# Designing a minibinder for a YciI family protein

The target is a YciI family protein from Alloalcanivorax. Its site combines helical surface with a short piece of strand and the loop that follows it. The binder is an 88-residue minibinder that faces this site with two helices.

Target sequence: MDYICLVYVDENRLASLPRAERDTLLAKTCDYRQALITEQHYQWGQWLPSARLATTLRHRDGGLRLRDGAAVPGDRQLALVVLLRARDLDQALRLAAGLPLVRLGCVEVRPLSEPAPWSRQGDAQGREAFVD

Starting binder: NLEEEMEALEALLKILEKLLDMVEEALREAEAEEEEVPPGSPEGEEIRRIIRRLLIAEFILQDAIMFIYQAMNDVRREMEEERRRRRR

Predicted starting complex, target first:
């Protein structure tokens, strides 16, 4: 089964690390990615720049509004997205916990084997596209 | 050869790390300067523009360093395979 991992980090904590610790963090991230590839768990991943570079588009008062910054307020911001192949959720959580950046924040893990609620075809004859 | 390739990657990594240090120092200086100017002032807007460019440069350098680490891991694997072929 495929699991998407959304890694959120406190960017202030990341920026305050000594240079040597940030160098180690980058090296450990590369090494852990390689270990996931070797064990056939790694499908895809993307490192994101600072949320300070984000622009948010939002519907408000019947129109579109732009503002600088990330959509979700708070100290922890999305920094890395990883797609993992795992046996089950327990394995996916164990693999996600090994991502080095998680120490500076948290990781959200979601299965991708279930269709999105808004995409389901809802008739009674069992148009059960991807759900048993 | 693989030893020469590894030495070149290590040298490039050191250069990128020095550049990253310079960008991070410039970021710290710009952020300190931003705190000293009135919010919304023209000087503040100029500083924020500089900070955005430095954040982009920081990300590009971090991404390049990650690429170099991956290349070094690839060379190490190839060196181990060559060593394994020579043993019998």
């Amino acid at each position: 089964m495929d699991y998407i991992c959304l890694v959120y980090v406190d960017e202030n904590r990341l920026a305050s690390l000594p240079r040597a610790e940030r160098d180690t963090l980058l090296a450990k991230t590369c090494d852990y990615r390689q270990a996931l590839i070797t064990e056939q768990h790694y499908q895809w991943g993307q490192w994101l720049p600072s949320a300070r570079l984000a622009t948010t588009l939002r519907h408000r008062d019947g129109g579109l509004r732009l503002r600088d910054g990330a959509a979700v307020p708070g100290d922890r911001q999305l920094a890395l997205v990883v797609l993992l192949r795992a046996r089950d959720l327990d394995q996916a959580l164990r693999l996600a916990a090994g991502l080095p950046l998680v120490r500076l924040g948290c990781v959200e893990v979601r299965p991708l084997s279930e269709p999105a609620p808004w995409s389901r075809q809802g008739d009674a004859q069992g148009r059960e596209a991807f759900v048993d | 050869n693989l030893e020469e390739e590894m030495e070149a990657l290590e040298a490039l990594l050191k250069i990128l790390e020095k550049l990253l240090d310079m960008v991070e120092e410039a970021l710290r200086e710009a952020e300190a300067e931003e705190e000293e100017v009135p919010p919304g002032s023209p000087e503040g807007e100029e500083i924020r523009r500089i900070i955005r460019r430095l954040l982009i440069a920081e990300f590009i350098l971090q991404d390049a360093i990650m690429f170099i680490y991956q290349a070094m891991n690839d060379v190490r694997r190839e060196m181990e395979e060559e060593r394994r072929r020579r043993r019998r």

On the target, one helical stretch presents Arg19, Arg22, Asp23, Leu26, Cys30 and Gln34. Trp47 lies on the strand, Leu48 to Ser50 form the loop, and Arg52 and Leu53 are helical again.

All structures and binding outcomes here are computer predictions, not measurements. Each design makes two changes to the running best, which begins as the starting binder.

## D21E/L55A

Does the D21E/L55A variant gain or lose predicted affinity for the target?

Prediction: It loses a great deal. Binder Asp21 in helix 1 forms a salt bridge with target Arg19, and binder Leu55 in helix 2 rests against target Arg52 and Leu53. The variant has no reliable bound arrangement. Glutamate keeps the charge while alanine removes most of a nonpolar side chain, so L55A is the likelier cause.

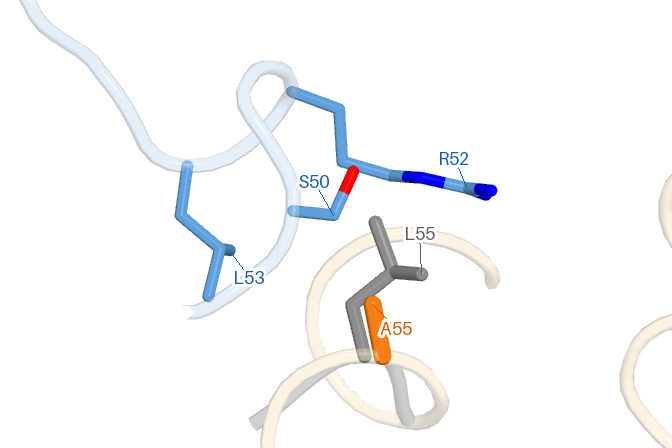
L55A near target Ser50, Arg52 and Leu53, with the old side chain gray, the new one orange and target residues blue. The close-ups each come from a single predicted structure, whose polar contacts are dashed; the description keeps to bonds found in a majority of the models.

## K14E/D63M

Would K14E/D63M likely compromise the binder's hold on the target?

Prediction: Unlikely; the hold is expected to tighten. Binder position 14 makes no lasting contact before or after. In helix 2, Met63 reaches target Trp47, which Asp63 does not, and its flexible, nonpolar chain plausibly suits the indole ring. Binder Gln70 loses a hydrogen bond to target Gln34. Both changes carry forward.

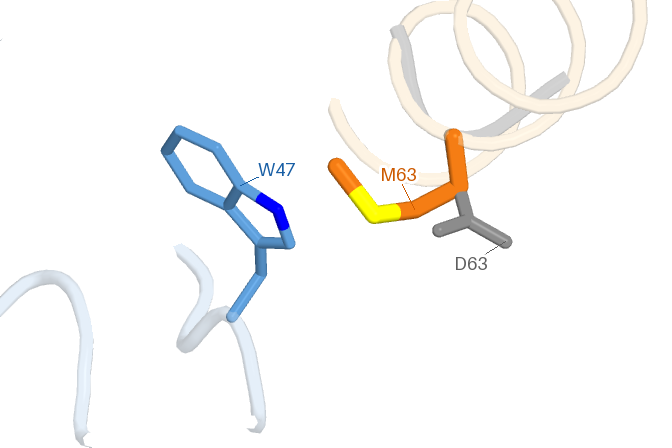
D63M beside target Trp47.

## E31Y/L55E

How does E31Y/L55E compare with the running best in predicted affinity?

Prediction: It falls far short, and no dependable complex emerges. Tyrosine cannot reproduce the salt bridge from binder Glu31, in helix 1, to target Arg52. Glutamate at 55 puts a charge where leucine meets target Leu53. Either could be responsible.

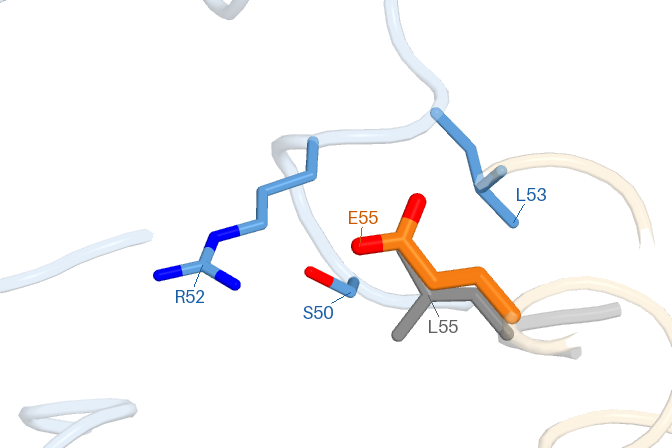
L55E near target Ser50, Arg52 and Leu53.

## R52A/L55M

True or false: R52A/L55M is predicted to bind less tightly than the running best.

Prediction: True, and by a wide margin. The binder's own Arg52 and Leu55 both lean on target Leu53, and the variant cannot be placed with confidence. Alanine lacks arginine's long carbon chain, and methionine lacks leucine's branch, so the fit may suffer on both sides.

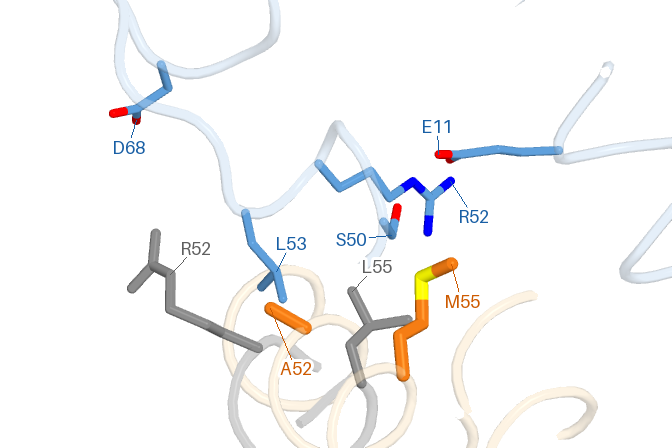
L55M and R52A, with target residues including Ser50, Arg52 and Leu53.

## E31W/I56Y

Does E31W/I56Y enhance predicted binding?

Prediction: No, it reduces binding sharply, leaving the bound position uncertain. Tryptophan removes the charge that pairs binder Glu31 with target Arg52. Tyrosine replaces binder Ile56, a compact partner for target Leu53. Lost charge and added bulk are both plausible causes.

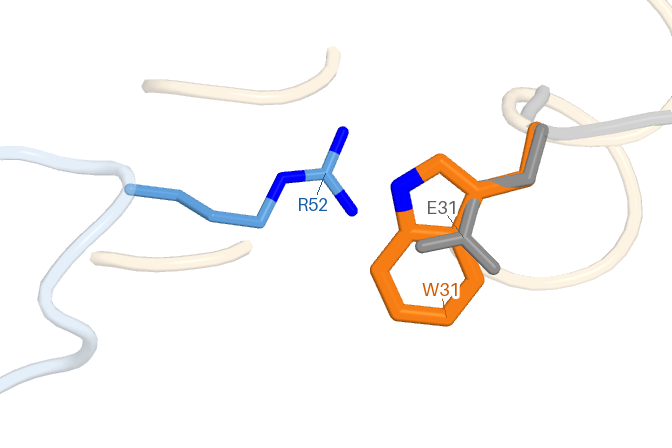
E31W near target Arg52.

## E24A/L55K

Is it correct to say that E24A/L55K outperforms the running best in modelled binding?

Prediction: Incorrect; it underperforms badly and has no trustworthy placement. Alanine gives up the salt bridge from binder Glu24, in helix 1, to target Arg22. Lysine at 55 brings positive charge to a spot touching target Arg52, where repulsion may add to the loss.

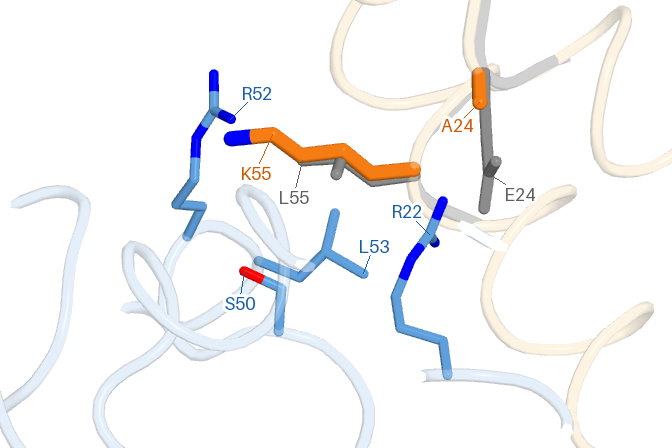
L55K and E24A laid onto the earlier design's pose, with target Arg22, Ser50, Arg52 and Leu53.

## E24V/E31F

Does E24V/E31F gain or lose predicted affinity?

Prediction: It loses heavily. Two nonpolar side chains replace the binder glutamates that pair with target Arg22 and Arg52, and no convincing complex remains. Helix 2 is unchanged, which suggests that its packing cannot make up for losing both acids.

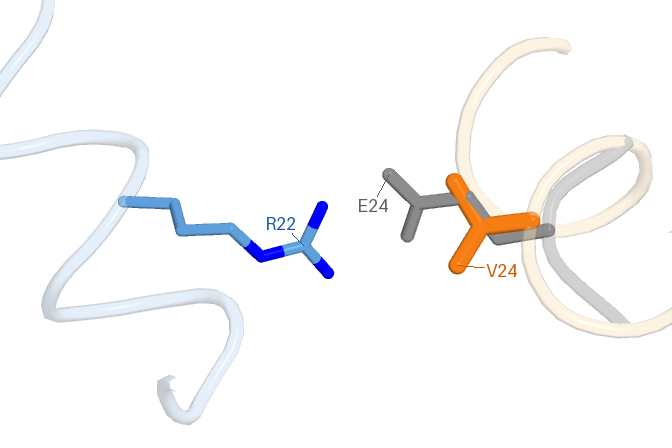
E24V laid onto the earlier design's pose, near target Arg22.

## R48K/F59H

Would R48K/F59H likely weaken the binder's hold?

Prediction: Unlikely; the modelled hold tightens. Binder position 48 stays out of steady contact. Like Phe59 before it, His59 in helix 2 lies against target Trp47, Leu48 and Pro49, but it also hydrogen bonds to the Trp47 backbone. A ring with polar nitrogens may suit this exposed stretch of main chain.

Helix 1 gains contacts too: binder Glu17 meets target Asp23, while binder Leu20 packs against target Arg22 and binder Asp21 forms a salt bridge with it. Both changes are kept.

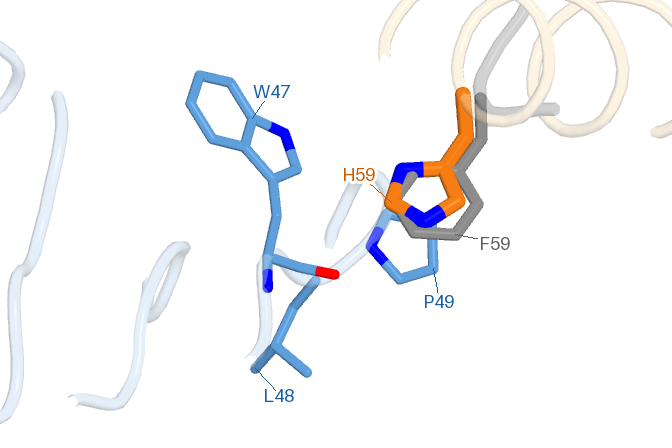
F59H with target Trp47, Leu48 and Pro49.

## D21Q/L55I

How does the predicted affinity of D21Q/L55I compare with that of the running best?

Prediction: It falls short. Binder Gln21 still touches target Arg19, but offers only a hydrogen bond where aspartate forms salt bridges with target Arg19 and Arg22. Binder Ile55 keeps leucine's partners, target Arg52 and Leu53. The missing charge is the more visible explanation, though the altered branching could also matter.

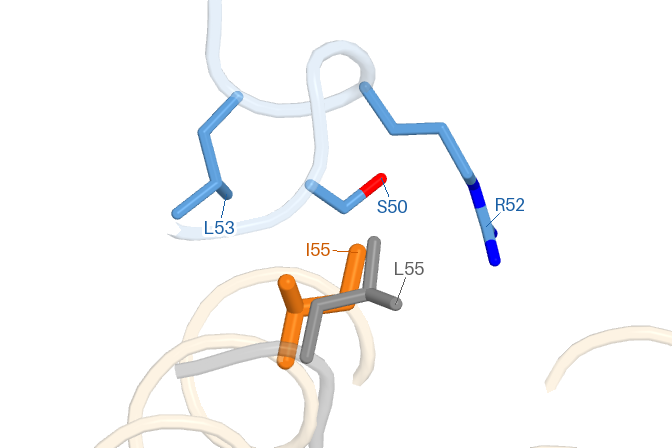
L55I near target Ser50, Arg52 and Leu53.

## K18E/E31D

True or false: K18E/E31D is predicted to bind less tightly than the running best.

Prediction: False; it binds more tightly. Binder Asp31 keeps the salt bridge to target Arg52 with a shorter side chain. Binder position 18 only grazes target Arg19 either way, but an acid may be a more welcome neighbor than lysine. Binder Gln62 in helix 2 also gains packing against target Trp47. Both changes join the running best.

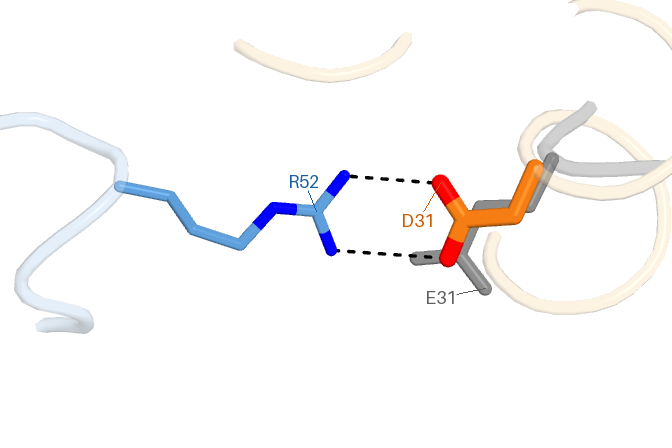
E31D beside target Arg52.

## L20D/I56F

Does L20D/I56F enhance predicted binding?

Prediction: No, it greatly reduces binding. Binder Leu20 lies along target Arg22, whereas Asp20 pairs with target Arg19, as binder Asp21 and Glu24 now do too. Binder Phe56 still touches target Leu53. However, binder Glu17 loses its contacts with target Arg22 and Asp23, and binder Gln62 its hydrogen bond to target Trp47. The new salt bridges seem to come at the expense of the wider fit.

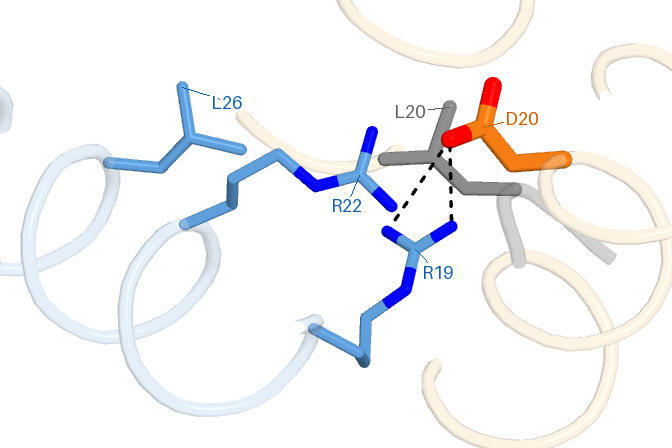
L20D with target Arg19, Arg22 and Leu26.

## E14F/R77H

Is it correct that E14F/R77H outperforms the running best in modelled binding?

Prediction: Incorrect; the two are on par. Binder Glu14 and Arg77 merely brush target Arg19 and Gln34, and neither replacement makes steady contact. Binder Glu17 loses a backbone hydrogen bond with target Arg22, and binder Gln62 its packing on target Trp47, at no evident cost. These edge positions seem tolerant, and the running best stands.

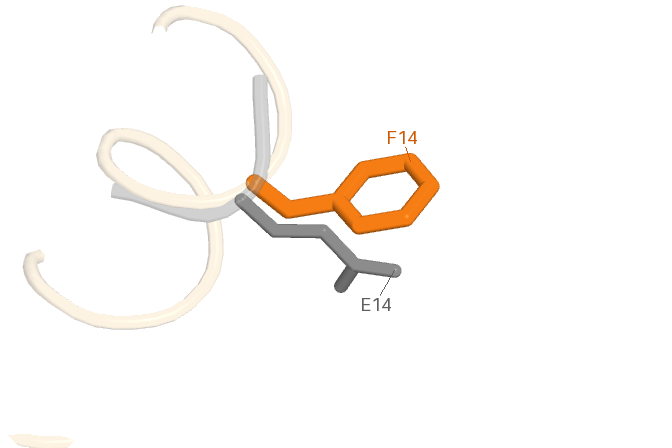
E14F, with no target residue close enough to be drawn.

## L20K/I65V

Does L20K/I65V gain or lose predicted affinity?

Prediction: It loses a large amount. Binder Lys20 gives up leucine's contact with target Arg22, and in helix 2 the shorter Val65 hardly reaches target Leu26, which Ile65 packs against. Binder Glu17 again loses its contacts and Gln62 its hydrogen bond, though Asp21 gains a salt bridge to target Arg19. With both charges faring poorly at 20, that position may need nonpolar packing.

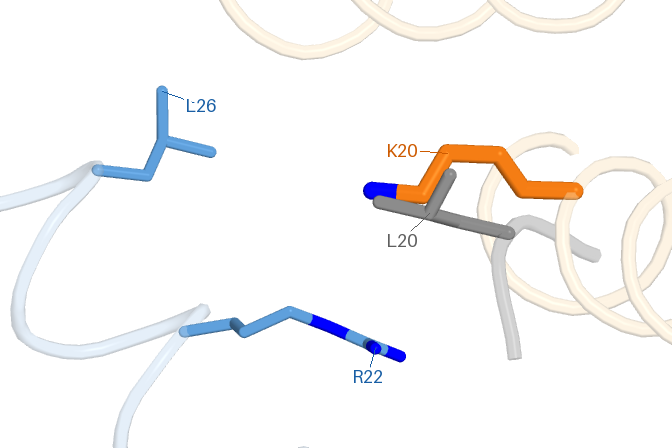
L20K near target Arg22 and Leu26.

## E17A/Q70I

Would E17A/Q70I likely compromise the binder's hold?

Prediction: Unlikely; a firmer hold is expected. Binder Ala17 keeps the backbone hydrogen bond with target Arg22 while removing a negative charge that sits close to target Asp23. In helix 2, Ile70 trades glutamine's hydrogen bonds with target Arg33 and Gln34 for packing on target Cys30. Less repulsion and better nonpolar contact may both help, although binder Met66 leaves target Thr29. Both changes carry forward.

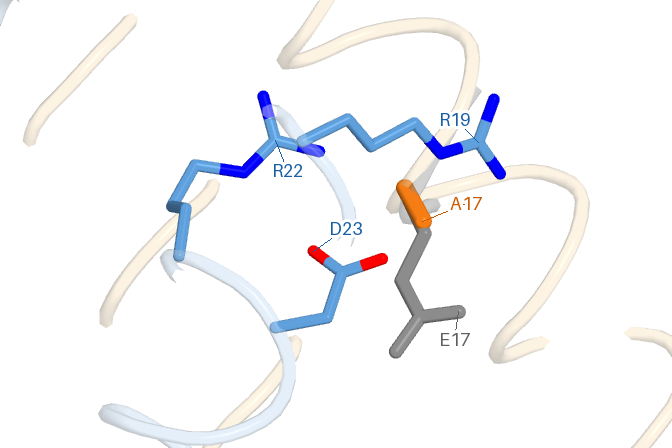
E17A with target Arg19, Arg22 and Asp23.

## E58R/M66W

How does E58R/M66W compare with the running best in predicted affinity?

Prediction: It falls short. Binder Arg58 just skims target Ser50, where glutamate has no steady contact. Binder Trp66 keeps methionine's partners, target Leu26, Cys30 and Trp47, and adds Thr29 and Arg33, while binder Arg77 gains target Gln34. Yet binder Ala17 and Gln62 lose their hydrogen bonds, and Ile70 leaves target Cys30. The large ring may push neighboring contacts apart.

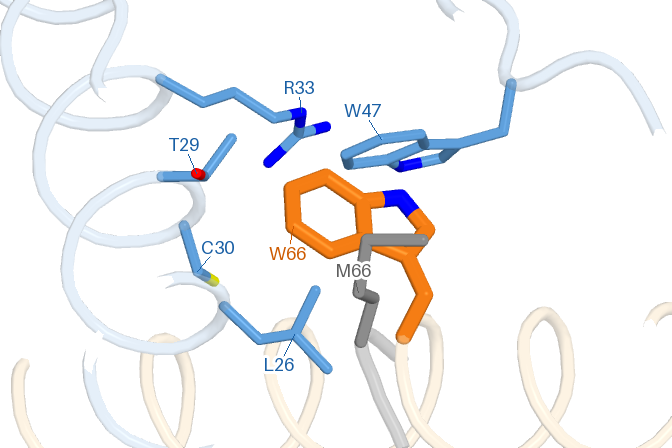
M66W among target Leu26, Thr29, Cys30, Arg33 and Trp47.

## I15A/Q62H

True or false: I15A/Q62H is predicted to bind less tightly than the running best.

Prediction: True. Binder position 15 has no lasting target contact in either form. Binder Gln62 both hydrogen bonds to and packs against target Trp47, whereas His62 only grazes target Leu26. Binder Met66 regains target Thr29, apparently too little to compensate.

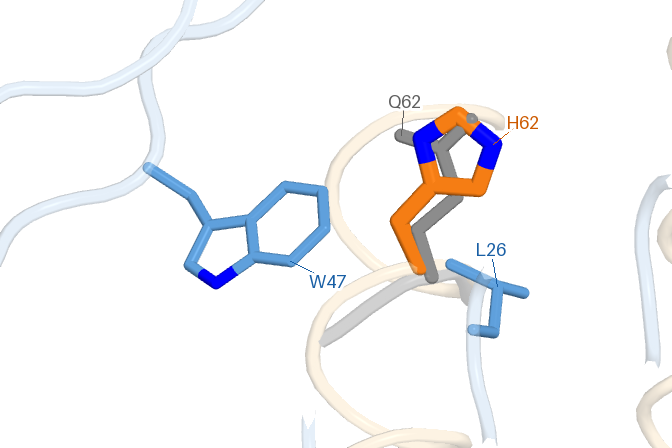
Q62H near target Leu26 and Trp47.

## E34Q/Q62H

Does E34Q/Q62H enhance predicted binding?

Prediction: No, it reduces binding. Binder position 34 stays out of steady contact, and His62 again abandons target Trp47 as Met66 picks up target Thr29. The same result with a different companion change points to Q62H. The rigid ring probably cannot place its polar atoms where glutamine's amide sits.

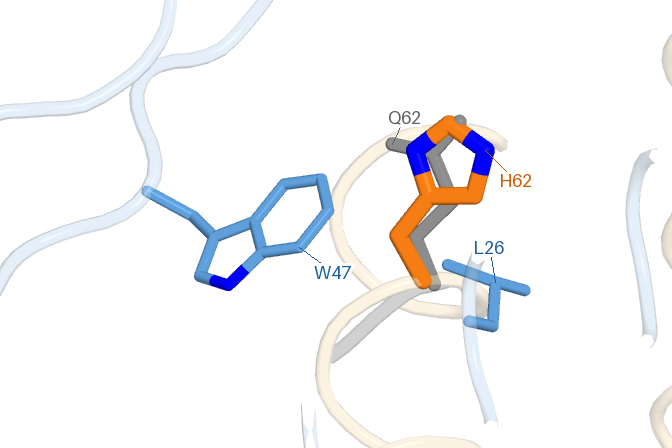
Q62H with target Leu26 and Trp47.

## D31E/M66F

Is it correct that D31E/M66F outperforms the running best in modelled binding?

Prediction: Incorrect; it underperforms. Binder Glu31 preserves the salt bridge to target Arg52. Binder Phe66 keeps target Cys30 and Trp47 and adds Thr29 and Arg33, but loses Leu26. As with tryptophan here, the hydrogen bonds of binder Ala17 and Gln62 disappear. Flexible methionine may fit better than a ring, though the longer acid at 31 could share the blame.

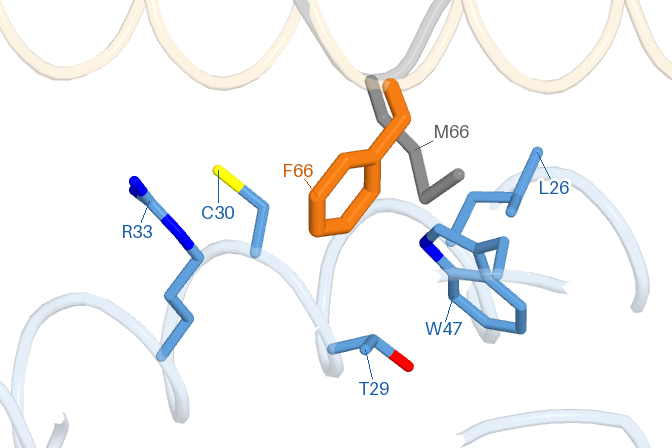
M66F among target Leu26, Thr29, Cys30, Arg33 and Trp47.

## The final design

The best design overall is the one reached with E17A/Q70I, and it carries K14E/E17A/K18E/E31D/R48K/F59H/D63M/Q70I. Its interface is modelled with confidence, and it is predicted to bind far better than the starting binder.

Final binder: NLEEEMEALEALLEILAELLDMVEEALREADAEEEEVPPGSPEGEEIKRIIRRLLIAEHILQMAIMFIYIAMNDVRREMEEERRRRRR

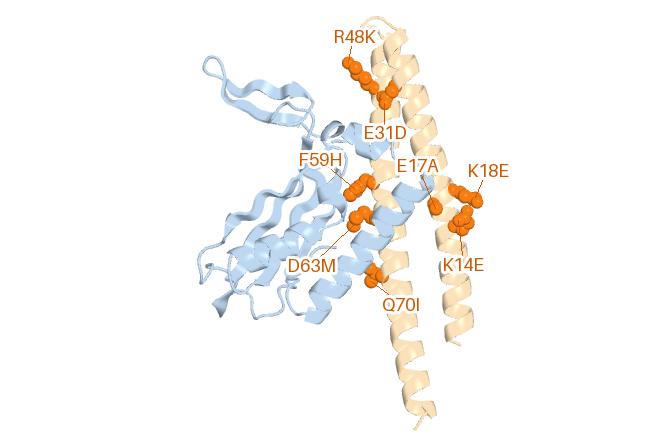
The whole final complex, with the target pale blue, the binder pale orange and side chains that differ from the start as orange spheres.

## What this target wants from a binder

Because the changes come in pairs, preferences at single positions are inferences. On helix 1, the predictions favor acids facing the target's arginines: Asp21 and Glu24 for Arg22, and Asp31 for Arg52. Binder Glu14 also pairs with target Arg19 in the final model, but appears replaceable. Position 20 suits nonpolar leucine, and position 17 a small, neutral residue beside target Asp23.

On helix 2, they favor close packing by moderately sized side chains. Binder Arg52, Leu55 and Ile56 surround target Leu53. Binder His59, Gln62 and Met63 gather at target Trp47, with the glutamine supplying a hydrogen bond. Binder Ile65, Met66, Tyr69 and Ile70 cover the patch around target Leu26 and Cys30, and binder Asn73 hydrogen bonds to target Asp31.

The predictions argue against removing the acids at binder positions 21, 24 and 31, replacing Leu55, or putting a charge at 20. They also disfavor histidine at 62 and aromatic rings at 56 or 66. A side chain that gains contacts of its own can still accompany weaker predicted binding when its neighbors lose theirs.